# Nanobody replacements against Activator of Hsp90 ATPase homolog 1-like protein

Target sequence: MEIPNITRHLQVPVPPDQAYTKFVYEINEWWPKAYTWSGEKLLNFRIHPAVNGLCTETGPNEFRCDWGRVIYITEGESIAFLWQIGPDRTPEPDPDKASEVFLHFFKESDQKTRIDFGHRHFARHGQKGGWYREAMNNPEGWDFILDKFIQYCSA

Starting nanobody, numbered sequentially along the chain: QVKLEESGGGLVQAGRSLRLSCAASEHIDSRYVMGWFRQAPGKERESVAVISGSSGSTSYADSVKGRFTISRDNAKKTLYLQMNSLKPEDTAVYYCAALNVRLNFKFSWGQGTQVTVSS

Predicted structure:
């Protein structure tokens, strides 16, 4: 079963260095809490911005779980990380079973950034990979999450 | 959490057709990716057919393309699998499944319905 990538093209009303900072360093401020294991009790949601840096959620009762790992980064321009959340919404520590999310930030004008977003390699998630791709491609999936990011950049 | 109940399984001669139904306990809307898995004895449960909640686009396992058709009736809260030109290798328990697109929900599964295709 061939599973197509997800691609999105966003525009945000900030310069590229600000768009990158808001996505990578300020993800805790805009990521929807309903899209975390901890929900409304979320304590922290972060990306460590270096190759092999962990993407981690912390919550109550010392809950800590990694949801990704940075595999490529060019500060201010691009980032790619393994998506280590399986289709059952559980952690997937095996990198061979993880999909991949990537972003590239391009200057469109002095106060506007175009962002190319992608999510690929859903087949690594196994028999549920195509289902997972359809879920993330749904308006309640990446469109919902990325709309929160756009709103954050626009505030 | 949506509850799912399959019906329409049974014993059928190769080359014939069956239609499976899946009743959902609530409206199946854009929040759900819906479809069918199957599991033959001693084998891994495999995806058969998927329908997108929002677009209605469909996807099929290569082994069933051109023979099986997934559809749904949102008003009746029912998902269907039309299985034509059945082969003995289609023999399996067929499971209706739903995946809510929010991270904090898991797959919902029906109890399964047996399909047996005789030569």
């Amino acid at each position: 079963m061939e599973i197509p990538n997800i691609t999105r093209h966003l525009q945000v009303p900030v310069p590229p260095d600000q768009a990158y900072t808001k996505f990578v360093y300020e993800i805790n401020e805009w990521w929807p809490k309903a899209y975390t294991w901890s929900g409304e009790k979320l304590l922290n949601f972060r990306i460590h911005p270096a190759v092999n840096g962990l993407c981690t959620e912390t919550g109550p009762n010392e809950f800590r779980c990694d949801w990704g790992r940075v595999i490529y980064i060019t500060e201010g321009e691009s980032i790619a990380f393994l998506w280590q959340i399986g289709p059952d919404r559980t952690p997937e520590p095996d990198p061979d079973k993880a999909s991949e999310v990537f972003l590239h930030f391009f200057k469109e004008s002095d106060q506007k950034t175009r962002i190319d977003f992608g999510h690929r390699h859903f087949a690594r998630h196994g028999q549920k990979g195509g289902w997972y791709r359809e879920a993330m491609n749904n308006p309640e999936g990446w469109d919902f999450i990325l709309d929160k990011f756009i709103q954050y950049c626009s505030a | 959490q949506v509850k799912l109940e399959e019906s329409g399984g049974g014993l059928v001669q190769a080359g014939r057709s069956l239609r499976l139904s899946c009743a959902a306990s609530e409206h199946i809307d854009s929040r759900y990716v819906m479809g069918w898995f199957r599991q033959a004895p001693g084998k891994e449960r495999e995806s058969v057919a998927v329908i997108s909640g929002s677009s209605g686009s469909t996807s099929y396992a290569d082994s069933v393309k051109g023979r099986f058709t997934i559809s749904r009736d949102n008003a009746k809260k029912t998902l269907y699998l039309q299985m034509n030109s059945l082969k003995p290798e289609d023999t399996a328990v067929y499971y209706c499944a739903a995946l809510n697109v929010r991270l904090n929900f898991k797959f919902s599964w029906g109890q399964g319905t047996q399909v047996t295709v005789s030569s």

All structures and binding effects here are computed predictions, not measurements.

## A97F and R102V

Problem: Is predicted binding worse or better with A97F and R102V in the binder's CDR3?

Solution: Much worse. In the starting design, A97 rests against target W131 and the backbone of R102 hydrogen-bonds to target R89. The mutant has no reliable pose. Phenylalanine may crowd the tryptophan, but either replacement could be responsible.

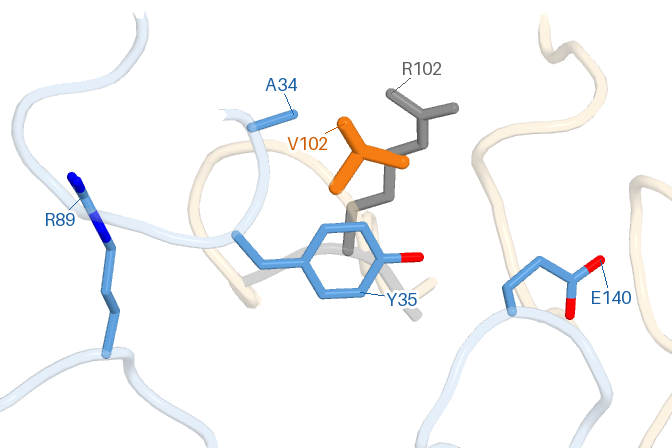
R102V near target A34, Y35, R89 and E140, with the old side chain gray, the new one orange and target residues blue. These views use one predicted model apiece and draw its polar contacts as dashes; only those that persist from model to model count as bonds in the text.

## G35V

Problem: Does the G35V mutant outperform the running best in predicted binding?

Solution: No, it falls far short. Binder G35, in CDR1, only grazes target W131, and with valine the model cannot place the binder confidently. The absence of a side chain here may leave room that the tryptophan needs.

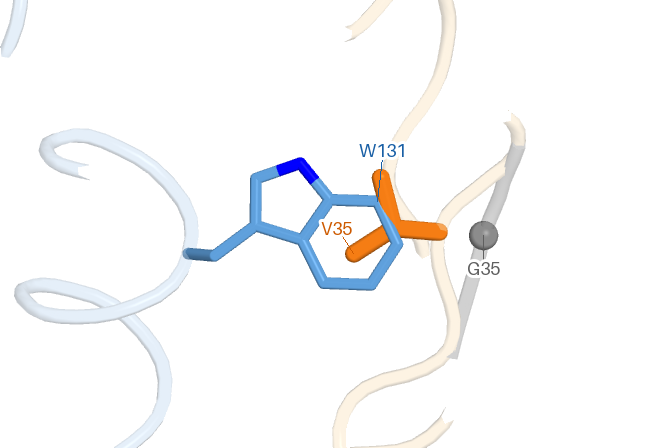
G35V laid onto the earlier design's pose, beside target W131.

## V101Y

Problem: Relative to the running best, would V101Y be expected to raise or lower binding?

Solution: Lower it, most likely by a lot. V101 in CDR3 sits against target A135, N138 and E140, where a helix gives way to a loop. No dependable pose emerges with tyrosine, whose ring may be too large for this spot.

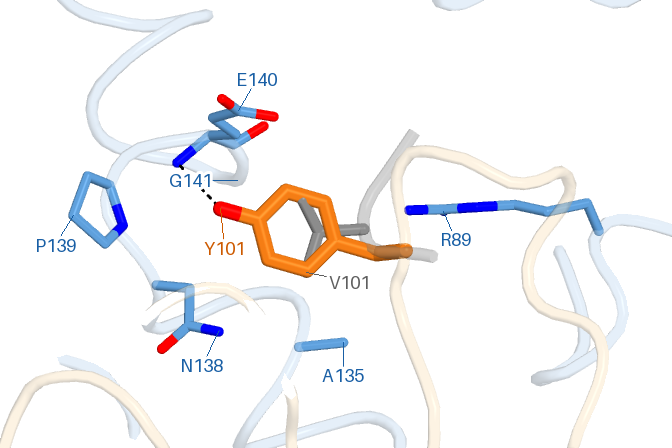
V101Y among target R89, A135, N138, P139, E140 and G141.

## N100T

Problem: Does the N100T mutant enhance predicted binding?

Solution: No, it is about unaltered. N100 in CDR3 makes a backbone hydrogen bond to target R89, whereas threonine has no lasting target contact. Binder L103 gains contact with target A34, which may offset the loss. The starting design remains the running best.

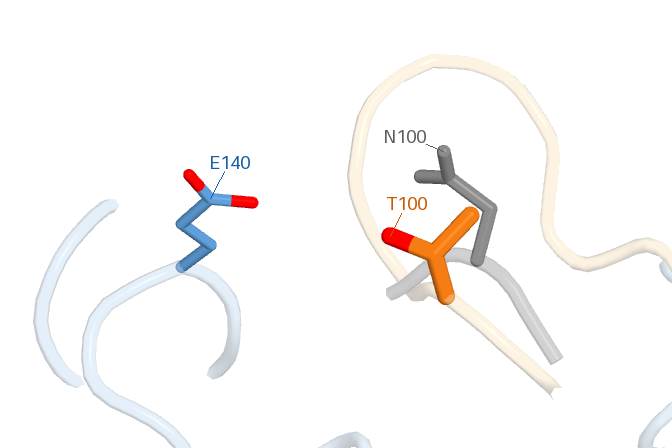
N100T near target E140.

## S57R

Problem: Is predicted binding worse or better with S57R?

Solution: Better. S57 in CDR2 hardly reaches target E134. The longer, positively charged arginine forms a salt bridge with that glutamate and also lies against target P4. These gains apparently outweigh the nearby like charge of target R133. This mutant becomes the running best.

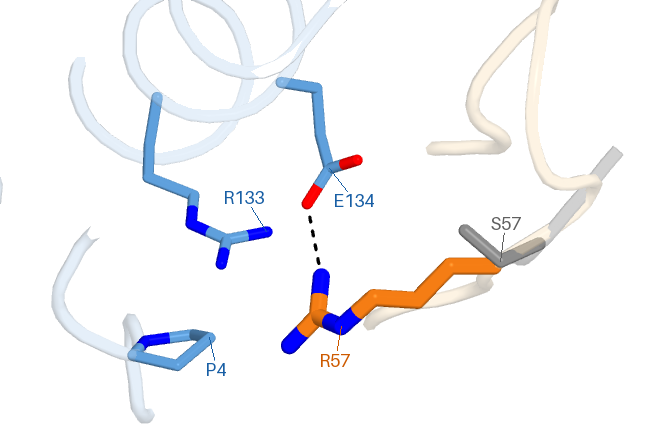
S57R with target P4, R133 and E134.

## G35M and A97E

Problem: Is it correct to say that the mutant with G35M and A97E outperforms the running best in predicted binding?

Solution: No, it underperforms badly. Binder G35 skims target W131 and binder A97 presses against it, but the mutant yields no trustworthy pose. Both replacements add bulk beside the ring, and glutamate also brings charge to a nonpolar contact. Crowding is plausible, though their effects cannot be separated.

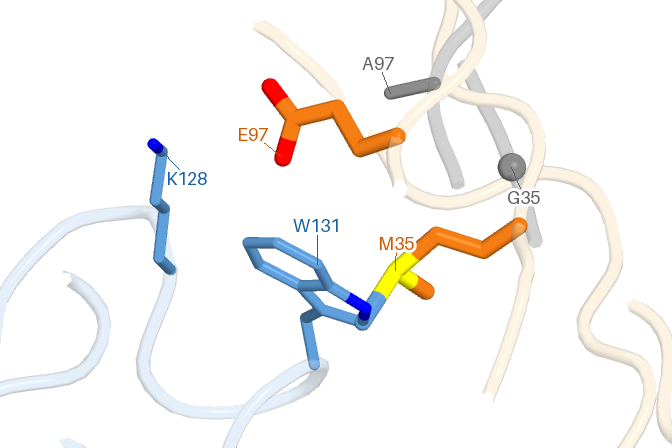
A97E and G35M near target K128 and W131.

## R31S

Problem: Would R31S be expected to raise or lower binding relative to the running best?

Solution: Neither; it would likely leave binding unchanged. R31 in CDR1 has no consistent target contact, and serine only brushes target N138 and E140. The arginine seems to contribute little, and the running best keeps it at this step.

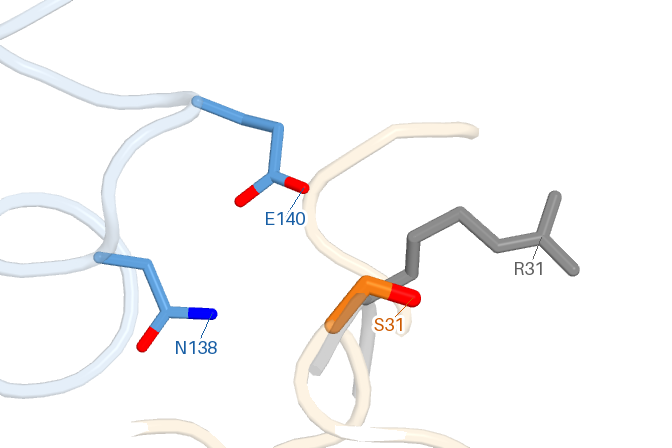
R31S near target N138 and E140.

## L103Q

Problem: Does the L103Q mutant enhance predicted binding?

Solution: Yes, it does. In the running best, L103 of CDR3 makes only marginal contact with target R89. Glutamine holds no stable contact, but its binder neighbor N104 now settles against R89. A polar residue may suit a position facing solvent and let the loop sit differently. L103Q joins S57R in the running best.

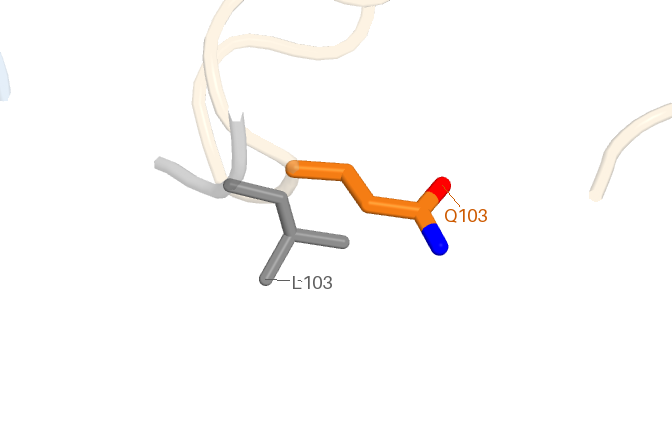
Close-up of L103Q, with no target residue near enough to draw.

## F107Y

Problem: Is predicted binding worse or better with F107Y?

Solution: Far worse. Both rings at this CDR3 position lie against target K128 and W131, but binder framework residue F37 loses contact with target Q127. Tyrosine adds only a hydroxyl, which may be costly to bury or may nudge the interface out of register.

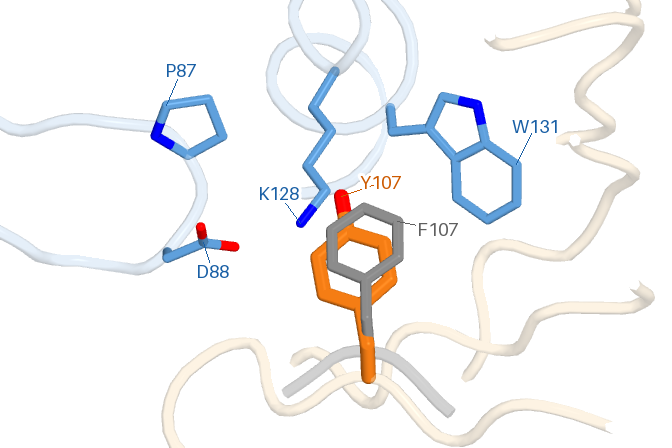
F107Y with target P87, D88, K128 and W131.

## A98V

Problem: Is the A98V mutant predicted to outperform the running best?

Solution: No, performance is on par. Alanine and valine at this CDR3 position both make only glancing contact with target W131. The extra bulk probably points away from the target, and the replacement is not kept.

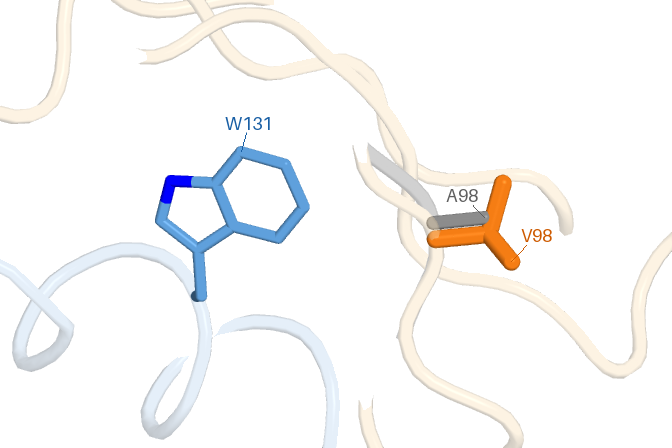
A98V beside target W131.

## R31S and M34L

Problem: Relative to the running best, would R31S with M34L be expected to raise or lower binding?

Solution: Raise it, most likely. In the binder's CDR1, S31 again brushes target N138 and E140, where arginine had no regular contact. Binder L34, like the methionine, scarcely meets target W131. These contacts do not explain the gain. R31S alone was neutral in an earlier design, which hints at a role for M34L, but M34L is not tested alone. Both enter the running best.

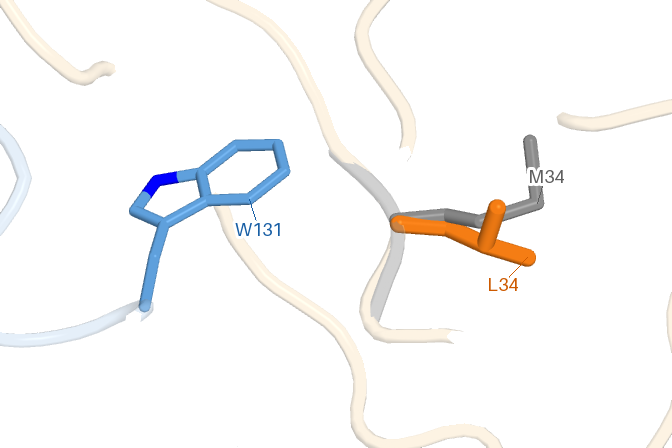
M34L beside target W131.

## L99I

Problem: Does the L99I mutant enhance predicted binding?

Solution: No, it reduces it sharply. Leucine and isoleucine at this CDR3 position both nestle against target W131 and A135, so the contacts do not account for the drop. Isoleucine branches closer to the backbone, which may fit the helix surface less well.

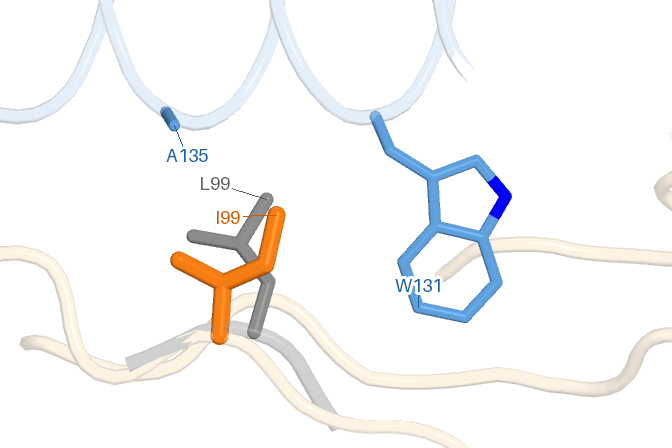
L99I with target W131 and A135.

## S55G

Problem: Is predicted binding worse or better with S55G?

Solution: Much worse. S55 in CDR2 lightly touches target E134, and glycine loses even that. Binder S59 gains contact with target M1, while binder F37 and E46 lose contact with target K128 and Q127, respectively. A more flexible CDR2 may let the binder shift, loosening its framework contacts.

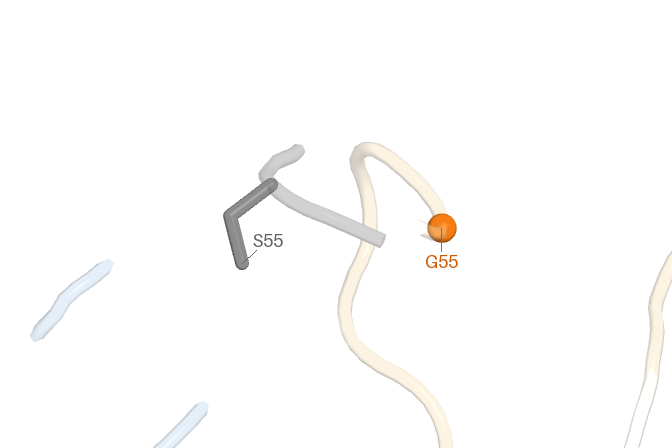
S55G, with the old binder laid onto the new pose and no target residue near enough to draw.

## F105Y and F107R

Problem: Does the mutant with F105Y and F107R outperform the running best in predicted binding?

Solution: No, it does far worse. In CDR3, F105 lies among target Y35, R89, Y132, A135 and M136, and F107 covers target K128 and W131. The mutant's pose is uncertain. A hydroxyl could disturb the first, largely nonpolar patch, and arginine could repel K128, but neither replacement is isolated.

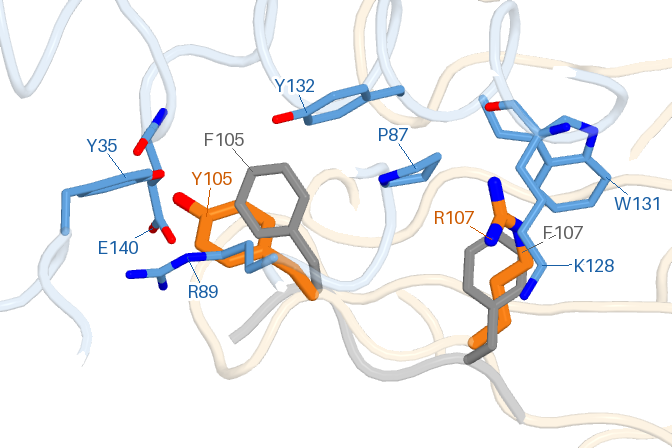
F105Y and F107R laid onto the earlier design's pose, among target Y35, P87, R89, K128, W131, Y132 and E140.

## S54G and A97M

Problem: Would S54G with A97M be expected to raise or lower binding relative to the running best?

Solution: Lower it, probably steeply. S54 in CDR2 sits at the fringe of target N138 and P139, and A97 in CDR3 abuts target W131. The model finds no convincing pose. Every mutant that enlarges A97 fares poorly, consistent with tight space, but each carries a second replacement. Here glycine could also loosen CDR2.

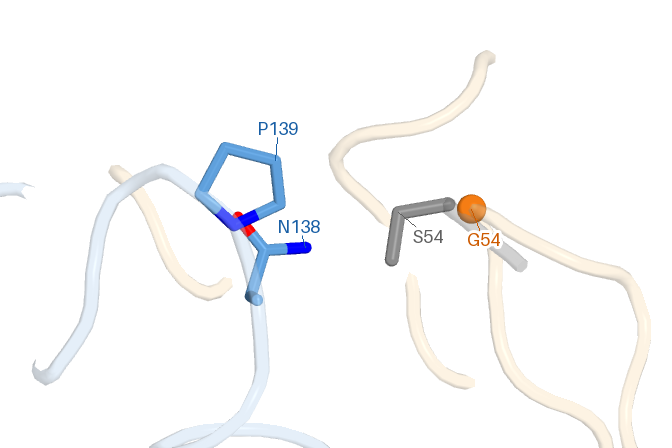
S54G laid onto the earlier design's pose, near target N138 and P139.

## R102H

Problem: Does the R102H mutant enhance predicted binding?

Solution: No, it greatly reduces it. In the running best, R102 of CDR3 forms a salt bridge with target E140. Histidine, shorter and mostly neutral, keeps the contact without the bridge. Binder S54 gains a hydrogen bond to target N138, but binder E46, V101 and F105 lose contact with target Q127, N138 and Y35, respectively. The charge pair probably helps hold the binder in position.

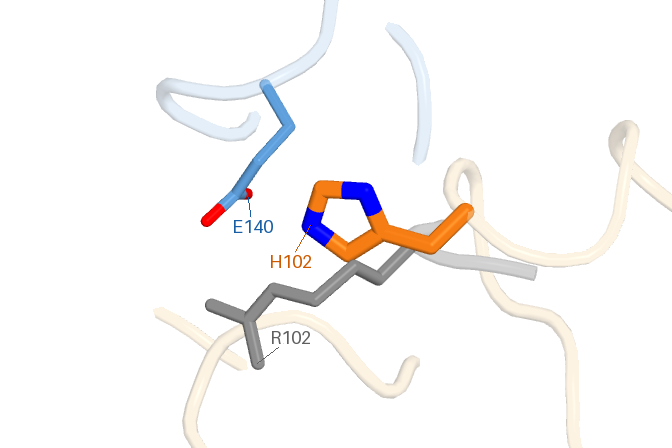
R102H beside target E140.

## The final design

The best design carries R31S, M34L, S57R and L103Q. It has a confidently modelled interface and is predicted to bind far better than the starting nanobody.

Final sequence: QVKLEESGGGLVQAGRSLRLSCAASEHIDSSYVLGWFRQAPGKERESVAVISGSSGRTSYADSVKGRFTISRDNAKKTLYLQMNSLKPEDTAVYYCAALNVRQNFKFSWGQGTQVTVSS

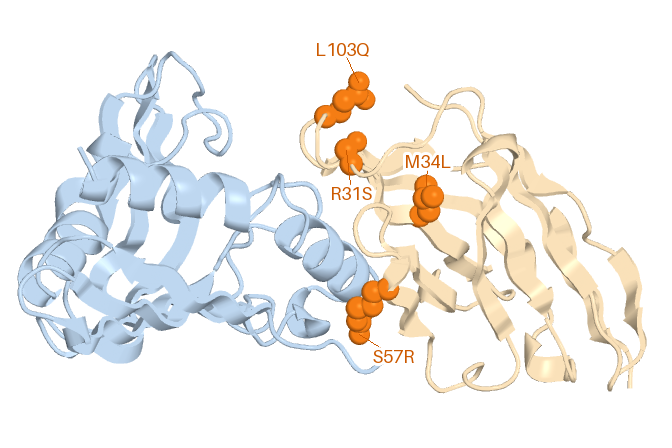
The final complex, with the target pale blue, the binder pale orange and side chains that differ from the start as orange spheres.

## What this target wants from a binder

The predictions favor a close, mostly nonpolar fit around target W131 and its helix. Binder V33, F37, V50, A97, L99 and F107 surround the tryptophan, and binder S47 hydrogen-bonds to it. Binder F105 supplies an aromatic ring to the neighboring patch around target Y35, Y132 and M136, while framework W109 rests on target K128.

At the edges, the predictions favor arginines at binder positions 57 and 102, paired with target E134 and E140. They also favor polar glutamine at binder position 103, and S31 together with L34 in CDR1.

The modelled results argue against bulk at binder positions 35 and 101 and, less certainly, 97. They also disfavor glycine at 55 and histidine at 102. Even the conservative L99I and F107Y sharply weaken predicted binding, so near target W131 the exact shape of a side chain appears to matter as much as its chemical class.